# Minibinder variants against an HTH hxlR-type domain-containing protein

The target is an HTH hxlR-type domain-containing protein from Alphaproteobacteria.

Target sequence: MLKRLSSRIADRLERGDVFEPRCPSREVMKHVTSSWGILALIALQSGTLRFSELRRKVNGVSERMLAQTLQQLEADGLVNRKSFPVVPPHVEYTLTPLGEEAAALVEALADWIEDRLPALRPSTSAPAA

Starting binder sequence: SNPPIKNLRDALEDLLAADDEEDKFEDLMKKIKAYVDAGDYKGLKQLLKDFIRKYGKDEEDKYELSVTDKGAFLRVNGENFYIDYADLYNQ

Co-folded model of the target and the binder:
């Protein structure tokens, strides 16, 4: 009993278990699947972007929410932030190699949704009359 | 050849993001708009000078700042930036 439970817990902690609330994988999943996280990752597939360029591409996001999203993705190792202390200074964002993998996955999800949207949103609940 | 003229609005947004002050961008744009609405181009010039000094990194940089009734032009480190005030009101 104790030996088997201990082994099962160790497996979940080492490999990650998105169904376990305390699992680190859960935090990364939250960031990558957030509305702004998905859009930021997809936008950065086009290459290195400045903050203003990225904000323009991620339609509707506030400065605060974009910065928070990028900070989370950077902490996850998916986005690289590079400061340029020129005058005027700016920052540039680029996908890491892991970020490129994540971006491809979320883009495939977005594509799947777009391709199947009529089936996902069948006829409205309008009356049969 | 001369460097291209870049958008001063974008440069201000990028500058704030570099300093982790991106949430202040909308307030800055509101201040710029208020000076333009009042025709207070001296106030606008001073606002922009103070902003550039804060983020100028104390280097031997030279600023050329021209604020008129139609727009603001900034040249710094060989880069040219411009904002047309009409763009503050367009969709």
């Amino acid at each position: 009993m104790l030996k088997r439970l201990s082994s099962r817990i160790a497996d979940r902690l080492e490999r990650g278990d998105v169904f376990e609330p305390r699992c680190p994988s859960r935090e990364v999943m939250k960031h990558v699947t957030s509305s702004w996280g998905i859009l930021a990752l997809i936008a950065l597939q086009s290459g290195t972007l400045r903050f203003s360029e990225l904000r323009r591409k991620v339609n509707g996001v506030s400065e605060r929410m974009l910065a928070q999203t990028l900070q989370q993705l950077e902490a996850d190792g998916l986005v690289n932030r590079k400061s340029f202390p020129v005058v005027p200074p700016h920052v540039e964002y680029t996908l890491t190699p892991l970020g490129e993998e994540a971006a491809a996955l979320v883009e495939a999800l977005a594509d799947w949704i777009e391709d199947r949207l009529p089936a996902l949103r069948p006829s409205t609940s309008a009356p049969a009359a | 050849s001369n460097p291209p003229i870049k958008n001063l609005r974008d440069a201000l947004e990028d500058l704030l993001a570099a300093d982790d002050e991106e949430d202040k961008f909308e307030d800055l744009m509101k201040k710029i708009k208020a000076y333009v609405d009042a025709g207070d181009y001296k106030g606008l010039k001073q606002l922009l000078k103070d902003f550039i000094r804060k983020y100028g990194k104390d280097e031997e940089d030279k600023y050329e700042l021209s604020v008129t009734d139609k727009g603001a032009f900034l040249r710094v480190n060989g880069e040219n930036f411009y904002i047309d005030y009409a763009d503050l009101y367009n969709q």

All structures and outcomes here come from computed predictions of the interface, not from measurements.

## Y63V

Binder Y63 lies in a loop and makes no consistent contact with the target. Replacing it with valine is expected to make little difference, and the starting design remains the incumbent. V63 has no regular partner either, which probably explains why the ring is dispensable.

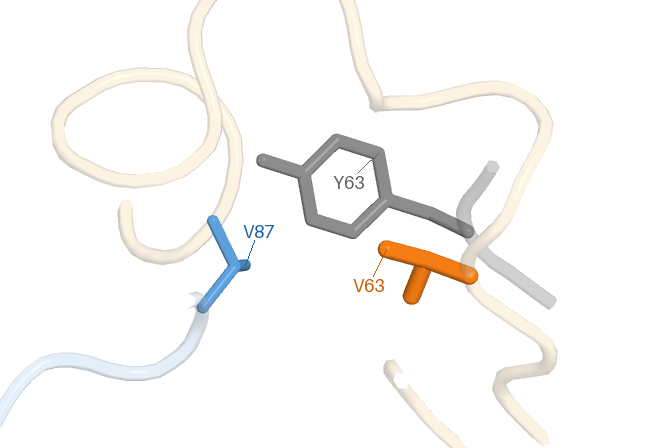
Y63V with target V87, showing the old side chain in gray, the new one in orange and the target in blue. Each close-up shows one of several predicted models, with close polar atoms joined by dashes; only those that persist from model to model count as bonds in the text.

## A17I + A18Y

Both alanines sit in binder helix 1. A17 rests against target F51 and hydrogen-bonds through its backbone to target R81, while A18 meets target P89 and H90. The pair is expected to hurt and is dropped. No reliable bound arrangement emerges. Larger side chains may keep the helix from seating, though neither mutation can be blamed individually.

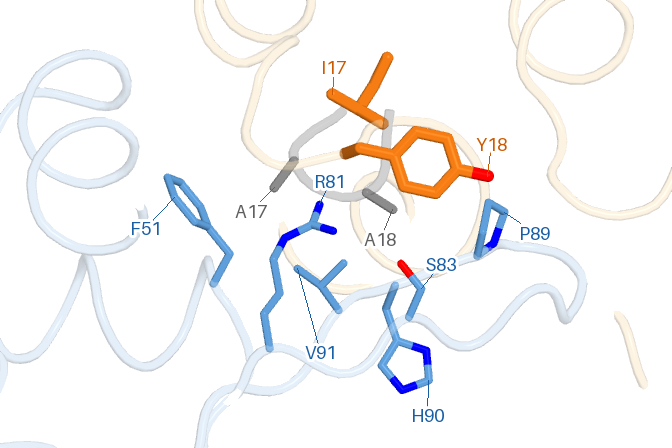
A17I + A18Y laid onto the incumbent's pose, among target F51, R81, P89 and H90.

## A17F + E22K

Binder A17 touches target F51, as does E22 in helix 2, which also reaches target E63 and A67. Together these mutations are expected to hurt, so the incumbent stays. The variant cannot be placed on the target with confidence. Crowding by the new ring, the charge reversal or both could be responsible.

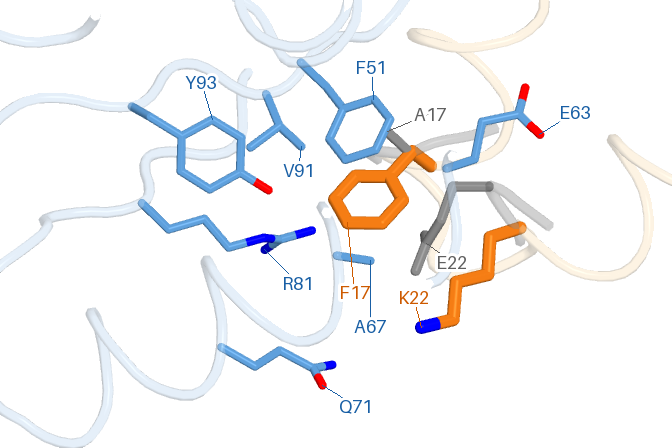
A17F + E22K with target F51, E63, A67 and R81.

## G56M + V76I

Binder G56 in helix 3 only grazes target V87, and V76 in strand 2 lies against the same residue. This variant is expected to help and becomes the incumbent. M56 contacts target V87 and P88, while I76 keeps the V87 contact. Both mutations add nonpolar surface that plausibly covers this hydrophobic target loop better, but their shares are unresolved.

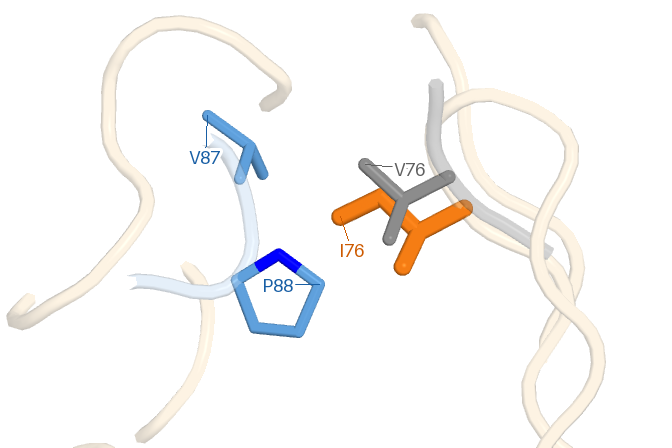
V76I beside target V87 and P88.

## E22P + E79Q

In the binder, E22 contacts target F51, E63 and A67, whereas E79 in strand 3 has no lasting partner. The combination is expected to help, and both mutations carry forward. P22 keeps the same neighbors, and Q79 forms a hydrogen bond to the backbone of target V87. That bond or the loss of charge at position 79 may contribute, and proline is often tolerated at the start of a helix. Neither mutation can be credited alone.

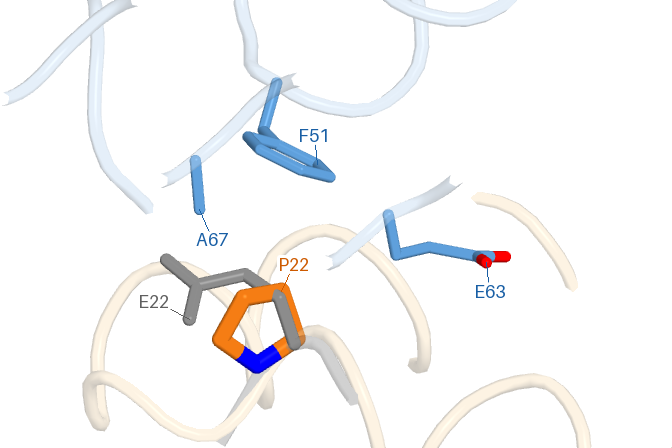
E22P with target F51, E63 and A67.

## E13L

E13, in binder helix 1, lies against target F51 and S52 and forms a salt bridge with target R55, but it is also close to the negative charge of target E63. Leucine here is expected to help and joins the incumbent. L13 contacts target F51, S52, R55 and E63, while binder P22 loses touch with target A67. Relief of repulsion and a better nonpolar match to F51 likely outweigh the lost salt bridge.

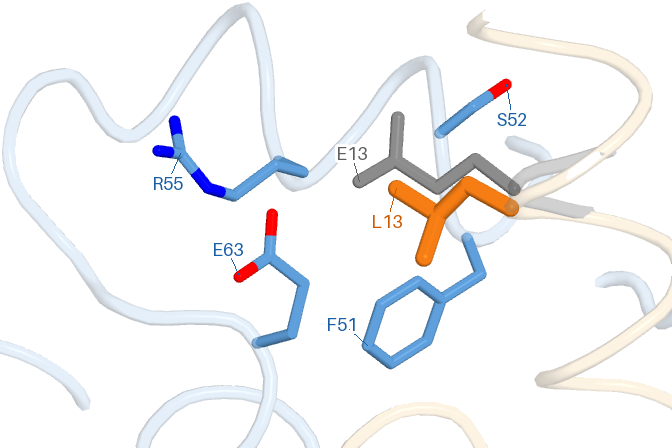
E13L among target F51, S52, R55 and E63.

## F25Q + E59F

Binder F25 in helix 2 leans on target E63, and binder E59, in a loop, touches target V87. Changing both is expected to hurt, and neither mutation is kept. Q25 contacts target F51 instead, while F59 stays with V87.

Helix 1 contacts also change. Binder R9 pairs with target E63 but nears the like charge of R55, and binder D14 gains a hydrogen bond to the target F51 backbone. Binder L13 loses target S52, and binder A18 loses target P89 and H90. Removing the ring at position 25 may alter how the binder seats, although E59F could contribute.

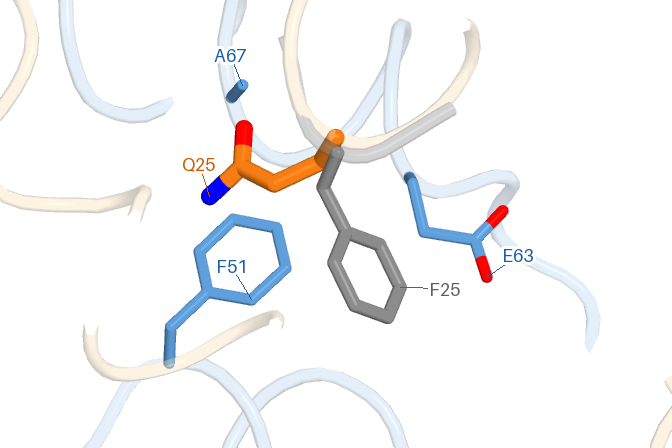
F25Q with target F51, E63 and A67, the old binder laid onto the new pose.

## L15T

Binder L15, in helix 1, contacts target P89. The smaller threonine is expected to help, making this variant the incumbent. T15 still meets P89, and binder I76 now reaches target P88. A shorter side chain may let the target loop settle more closely against the binder.

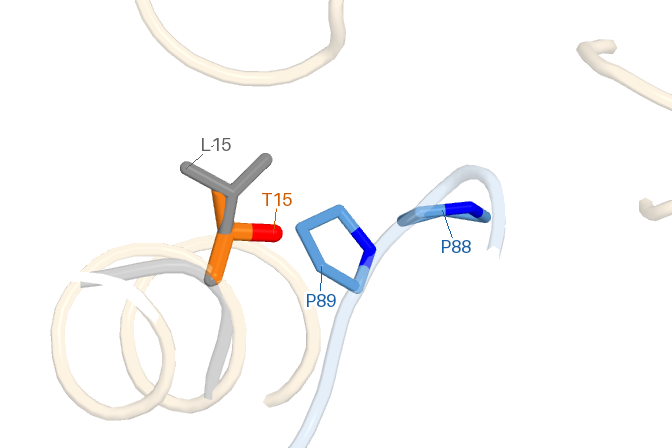
L15T beside target P88 and P89.

## D19N + N77A

D19 in binder helix 1 has no consistent target contact. Binder N77, in a loop, touches target V87 and hydrogen-bonds to its backbone. The pair is expected to be neutral and is not adopted. N19 brushes target P89, and A77 remains against V87 without the hydrogen bond. Binder M56 and E59 regain V87 contacts that the incumbent lacks, possibly offsetting that loss.

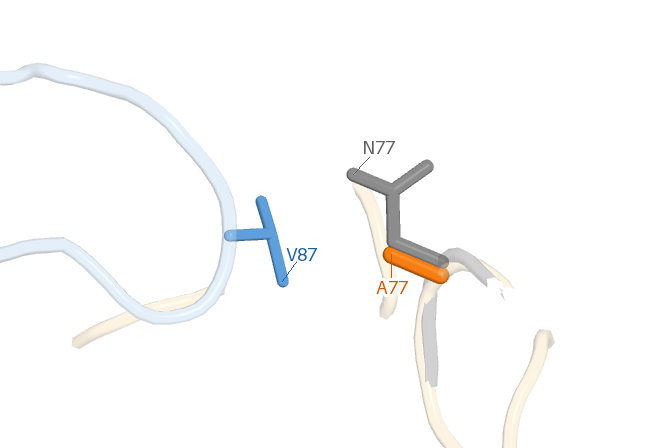
N77A next to target V87.

## D19N

This variant changes only binder D19, which has no steady partner on the target. Little effect is expected, and the incumbent stands. N19 again just reaches target P89, and binder M56 and E59 again meet target V87. The charge at this peripheral position appears unimportant.

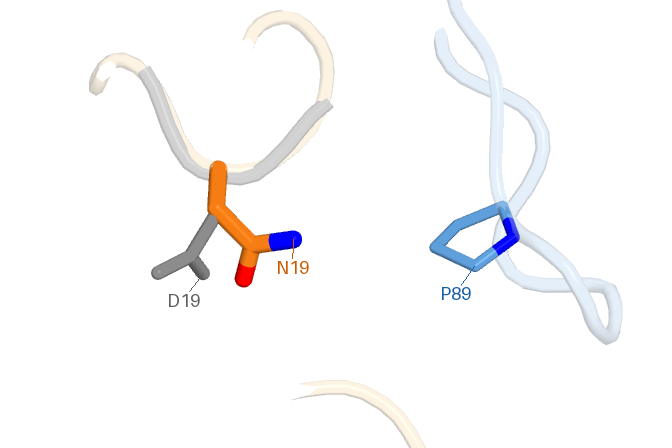
D19N with target P89.

## D10A + A17I

In binder helix 1, D10 touches target S52 and forms a salt bridge with target R56, while A17 engages target F51 and R81. The two mutations are expected to hurt and are discarded. A10 loses the salt bridge and scarcely reaches S52. I17 keeps the alanine's contacts and adds target V91.

Elsewhere, binder D14 loses target R50, binder D20 loses its salt bridge to target R81, and binder P22 trades target F51 for A67. Binder M56 and E59 gain target V87. The cost could come from the missing D10 charge, from bulk at position 17 displacing its neighbors, or from both.

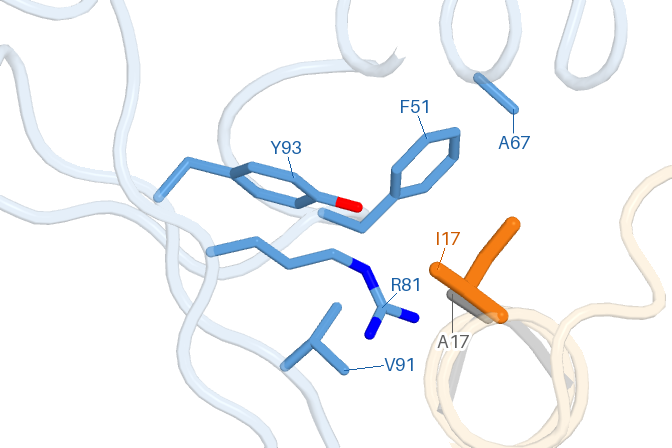
A17I among target F51, A67, R81, V91 and Y93.

## N77A

Binder N77, which hydrogen-bonds to the backbone of target V87, now changes alone. Alanine is expected neither to help nor to hurt, so asparagine stays. A77 still touches V87, joined by binder M56 and E59. The hydrogen bond seems either to be worth little or to be replaceable by nearby packing.

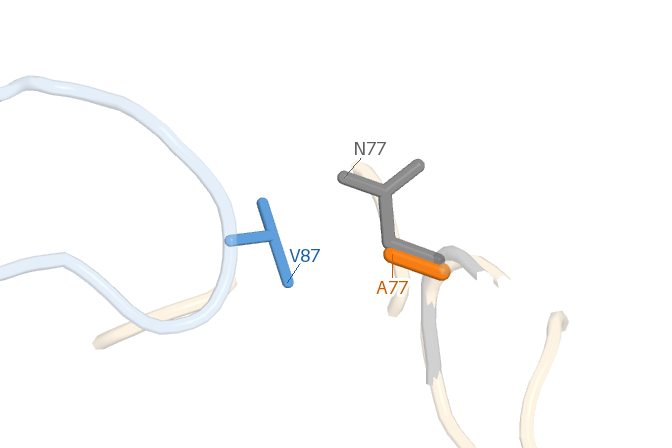
The single mutation N77A with target V87.

## F25Y

Tyrosine adds a hydroxyl to binder F25, whose ring lies against target E63. The mutation is expected to leave binding about the same and is not retained. Y25 keeps the E63 contact, suggesting that either aromatic ring serves and that the hydroxyl adds little.

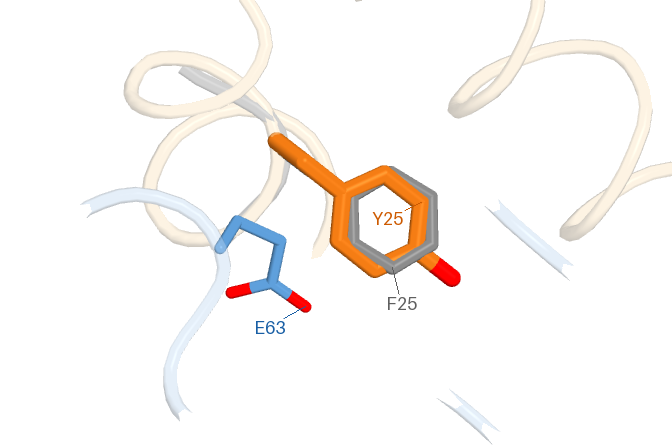
F25Y beside target E63.

## P22Y + F25R

In binder helix 2, P22 contacts target F51 and F25 contacts target E63. Replacing both is expected to hurt, leaving the incumbent in place. Y22 touches target A67 and hydrogen-bonds to its backbone, while R25 only skims target R64.

Binder L13 loses target S52 and R55, binder D23 loses its packing against target R64, and binder R9 nears the like charge of R55. New hydrogen bonds from binder D14 and A18 to target F51 and R81, respectively, apparently do not compensate. Bulk at position 22 or a cation replacing the ring at 25 may shift the interface.

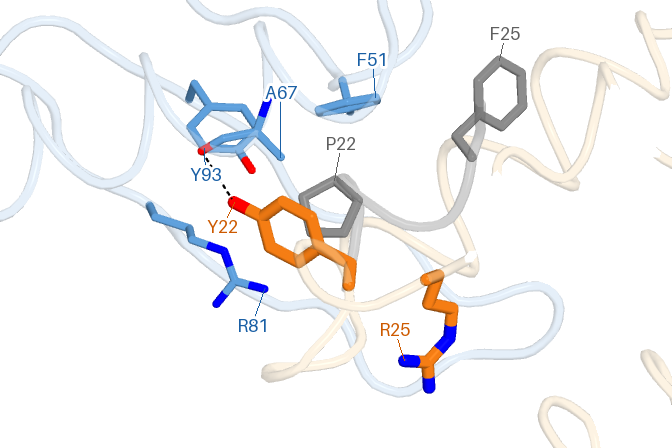
P22Y + F25R with target F51, A67, R81 and Y93, the old binder laid onto the new pose.

## P22E

Binder P22, resting on target F51, reverts to the starting glutamate. No appreciable change is expected, and proline remains. E22 contacts target F51, E63 and A67, binder M56 gains target V87, and binder D23 loses its salt bridge to target R64. Proline thus appears unnecessary in this background. That hints that E79Q mattered in the earlier pair, although the binder has changed since then.

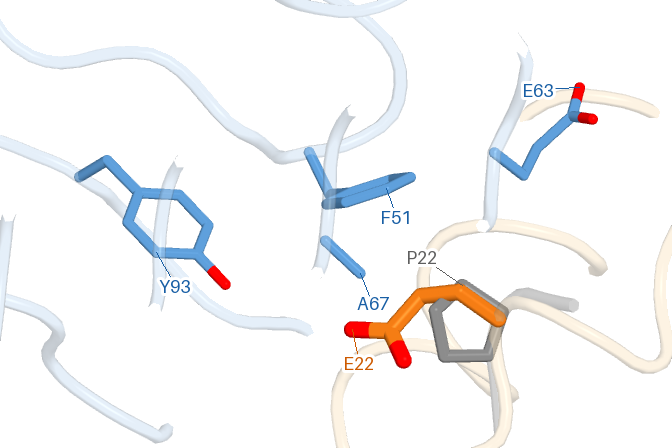
P22E with target F51, E63, A67 and Y93.

## D20E + Q79V

Binder D20, in a loop, forms a salt bridge with target R81, and binder Q79 by now makes only glancing contact with target V87 and P88. The expected effect is neutral, and the incumbent is unchanged. E20 hardly reaches R81, and V79 has no consistent partner. Unless the mutations offset each other, neither the salt bridge nor the glutamine seems essential.

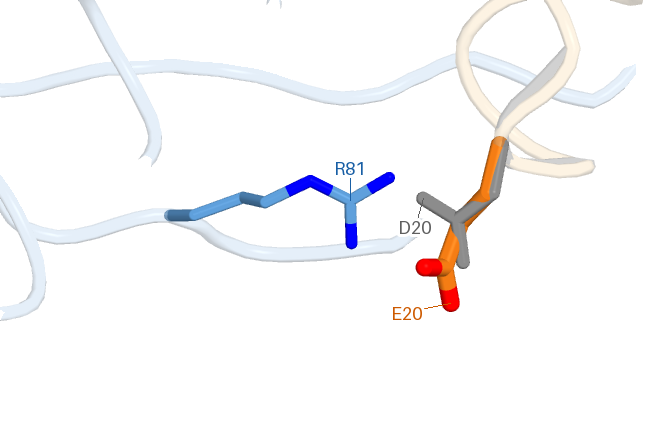
D20E with target R81.

## D14Q

D14 in binder helix 1 nestles among target R50, S52 and H90, hydrogen-bonding to both the side chain and the backbone of S52. Glutamine is expected to hurt severely and is rejected. Q14 keeps H90 and the bond to the S52 side chain, but loses R50 and the backbone bond. Binder A18, P22 and M56 gain contacts with target R81, A67 and V87, respectively. The longer, neutral amide probably cannot match the fit of a short carboxylate beside an arginine and a backbone NH.

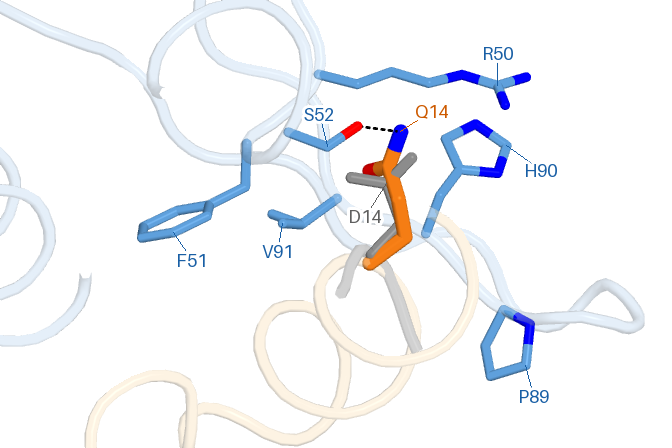
D14Q among target R50, F51, S52 and H90.

## D14E

Glutamate preserves the charge of binder D14 while lengthening the side chain that meets target R50, S52 and H90. It is expected to hurt, though less than glutamine, and aspartate is retained. E14 keeps these neighbors and forms a salt bridge with R50, but loses the hydrogen bond to the S52 backbone. Binder D20 also loses its salt bridge to target R81, while binder M56 and E59 gain target V87. Charge likely softens the penalty, but aspartate's length appears necessary for the backbone bond.

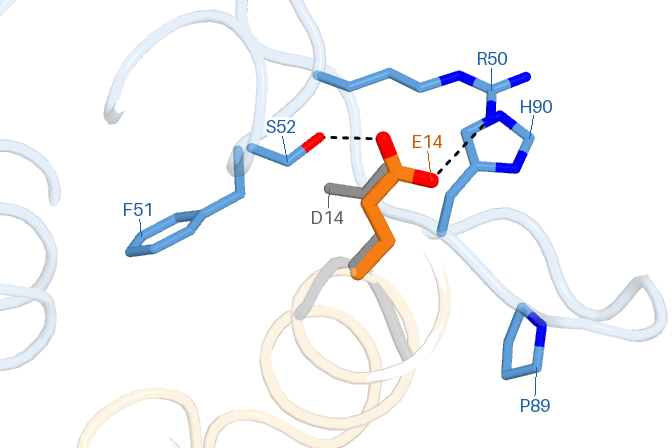
D14E among target R50, F51, S52 and H90.

## The final design and what the predictions favor

The best design is the incumbent established by L15T, carrying E13L + L15T + E22P + G56M + V76I + E79Q. Its interface is modelled with confidence, and it is predicted to bind far better than the start.

Final sequence: SNPPIKNLRDALLDTLAADDEPDKFEDLMKKIKAYVDAGDYKGLKQLLKDFIRKYMKDEEDKYELSVTDKGAFLRINGQNFYIDYADLYNQ

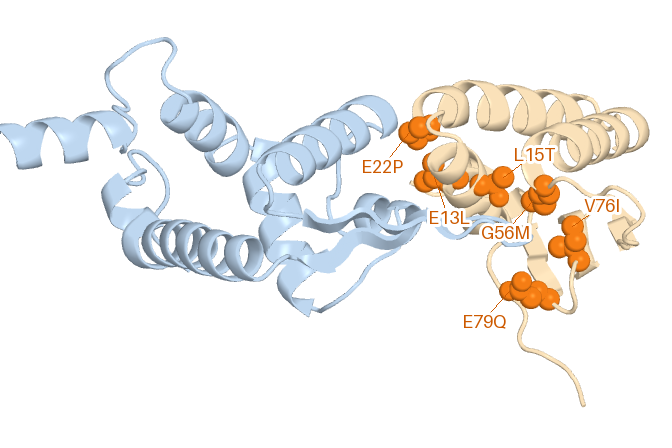
The final complex, with the target in pale blue, the binder in pale orange and side chains that differ from the start as orange spheres.

The predictions favor an interface built on binder helix 1. The clearest preference is aspartate at position 14, bonded to both the side chain and the backbone of target S52. At position 13, leucine suits the surface around target F51 and E63 better than glutamate, and at 15, threonine suits target P89 better than leucine. Alanines at 17 and 18, the D10 salt bridge to target R56 and an aromatic ring at 25 also appear worth keeping, although every loss involving them comes from paired mutations.

Around target V87 and P88, the predictions favor nonpolar cover, supplied by binder M56 and I76 alongside F81. Binder positions 19, 20, 63, 77 and 79 tolerate the substitutions tried, and 22 accepts proline or glutamate.

The changes to avoid are a longer side chain at 14 and, less certainly, bulk at 17 or 18, lysine or tyrosine at 22, and glutamine or arginine at 25. An added hydrogen bond or salt bridge brings no predicted gain in the variants that also disrupt the close fit of helix 1.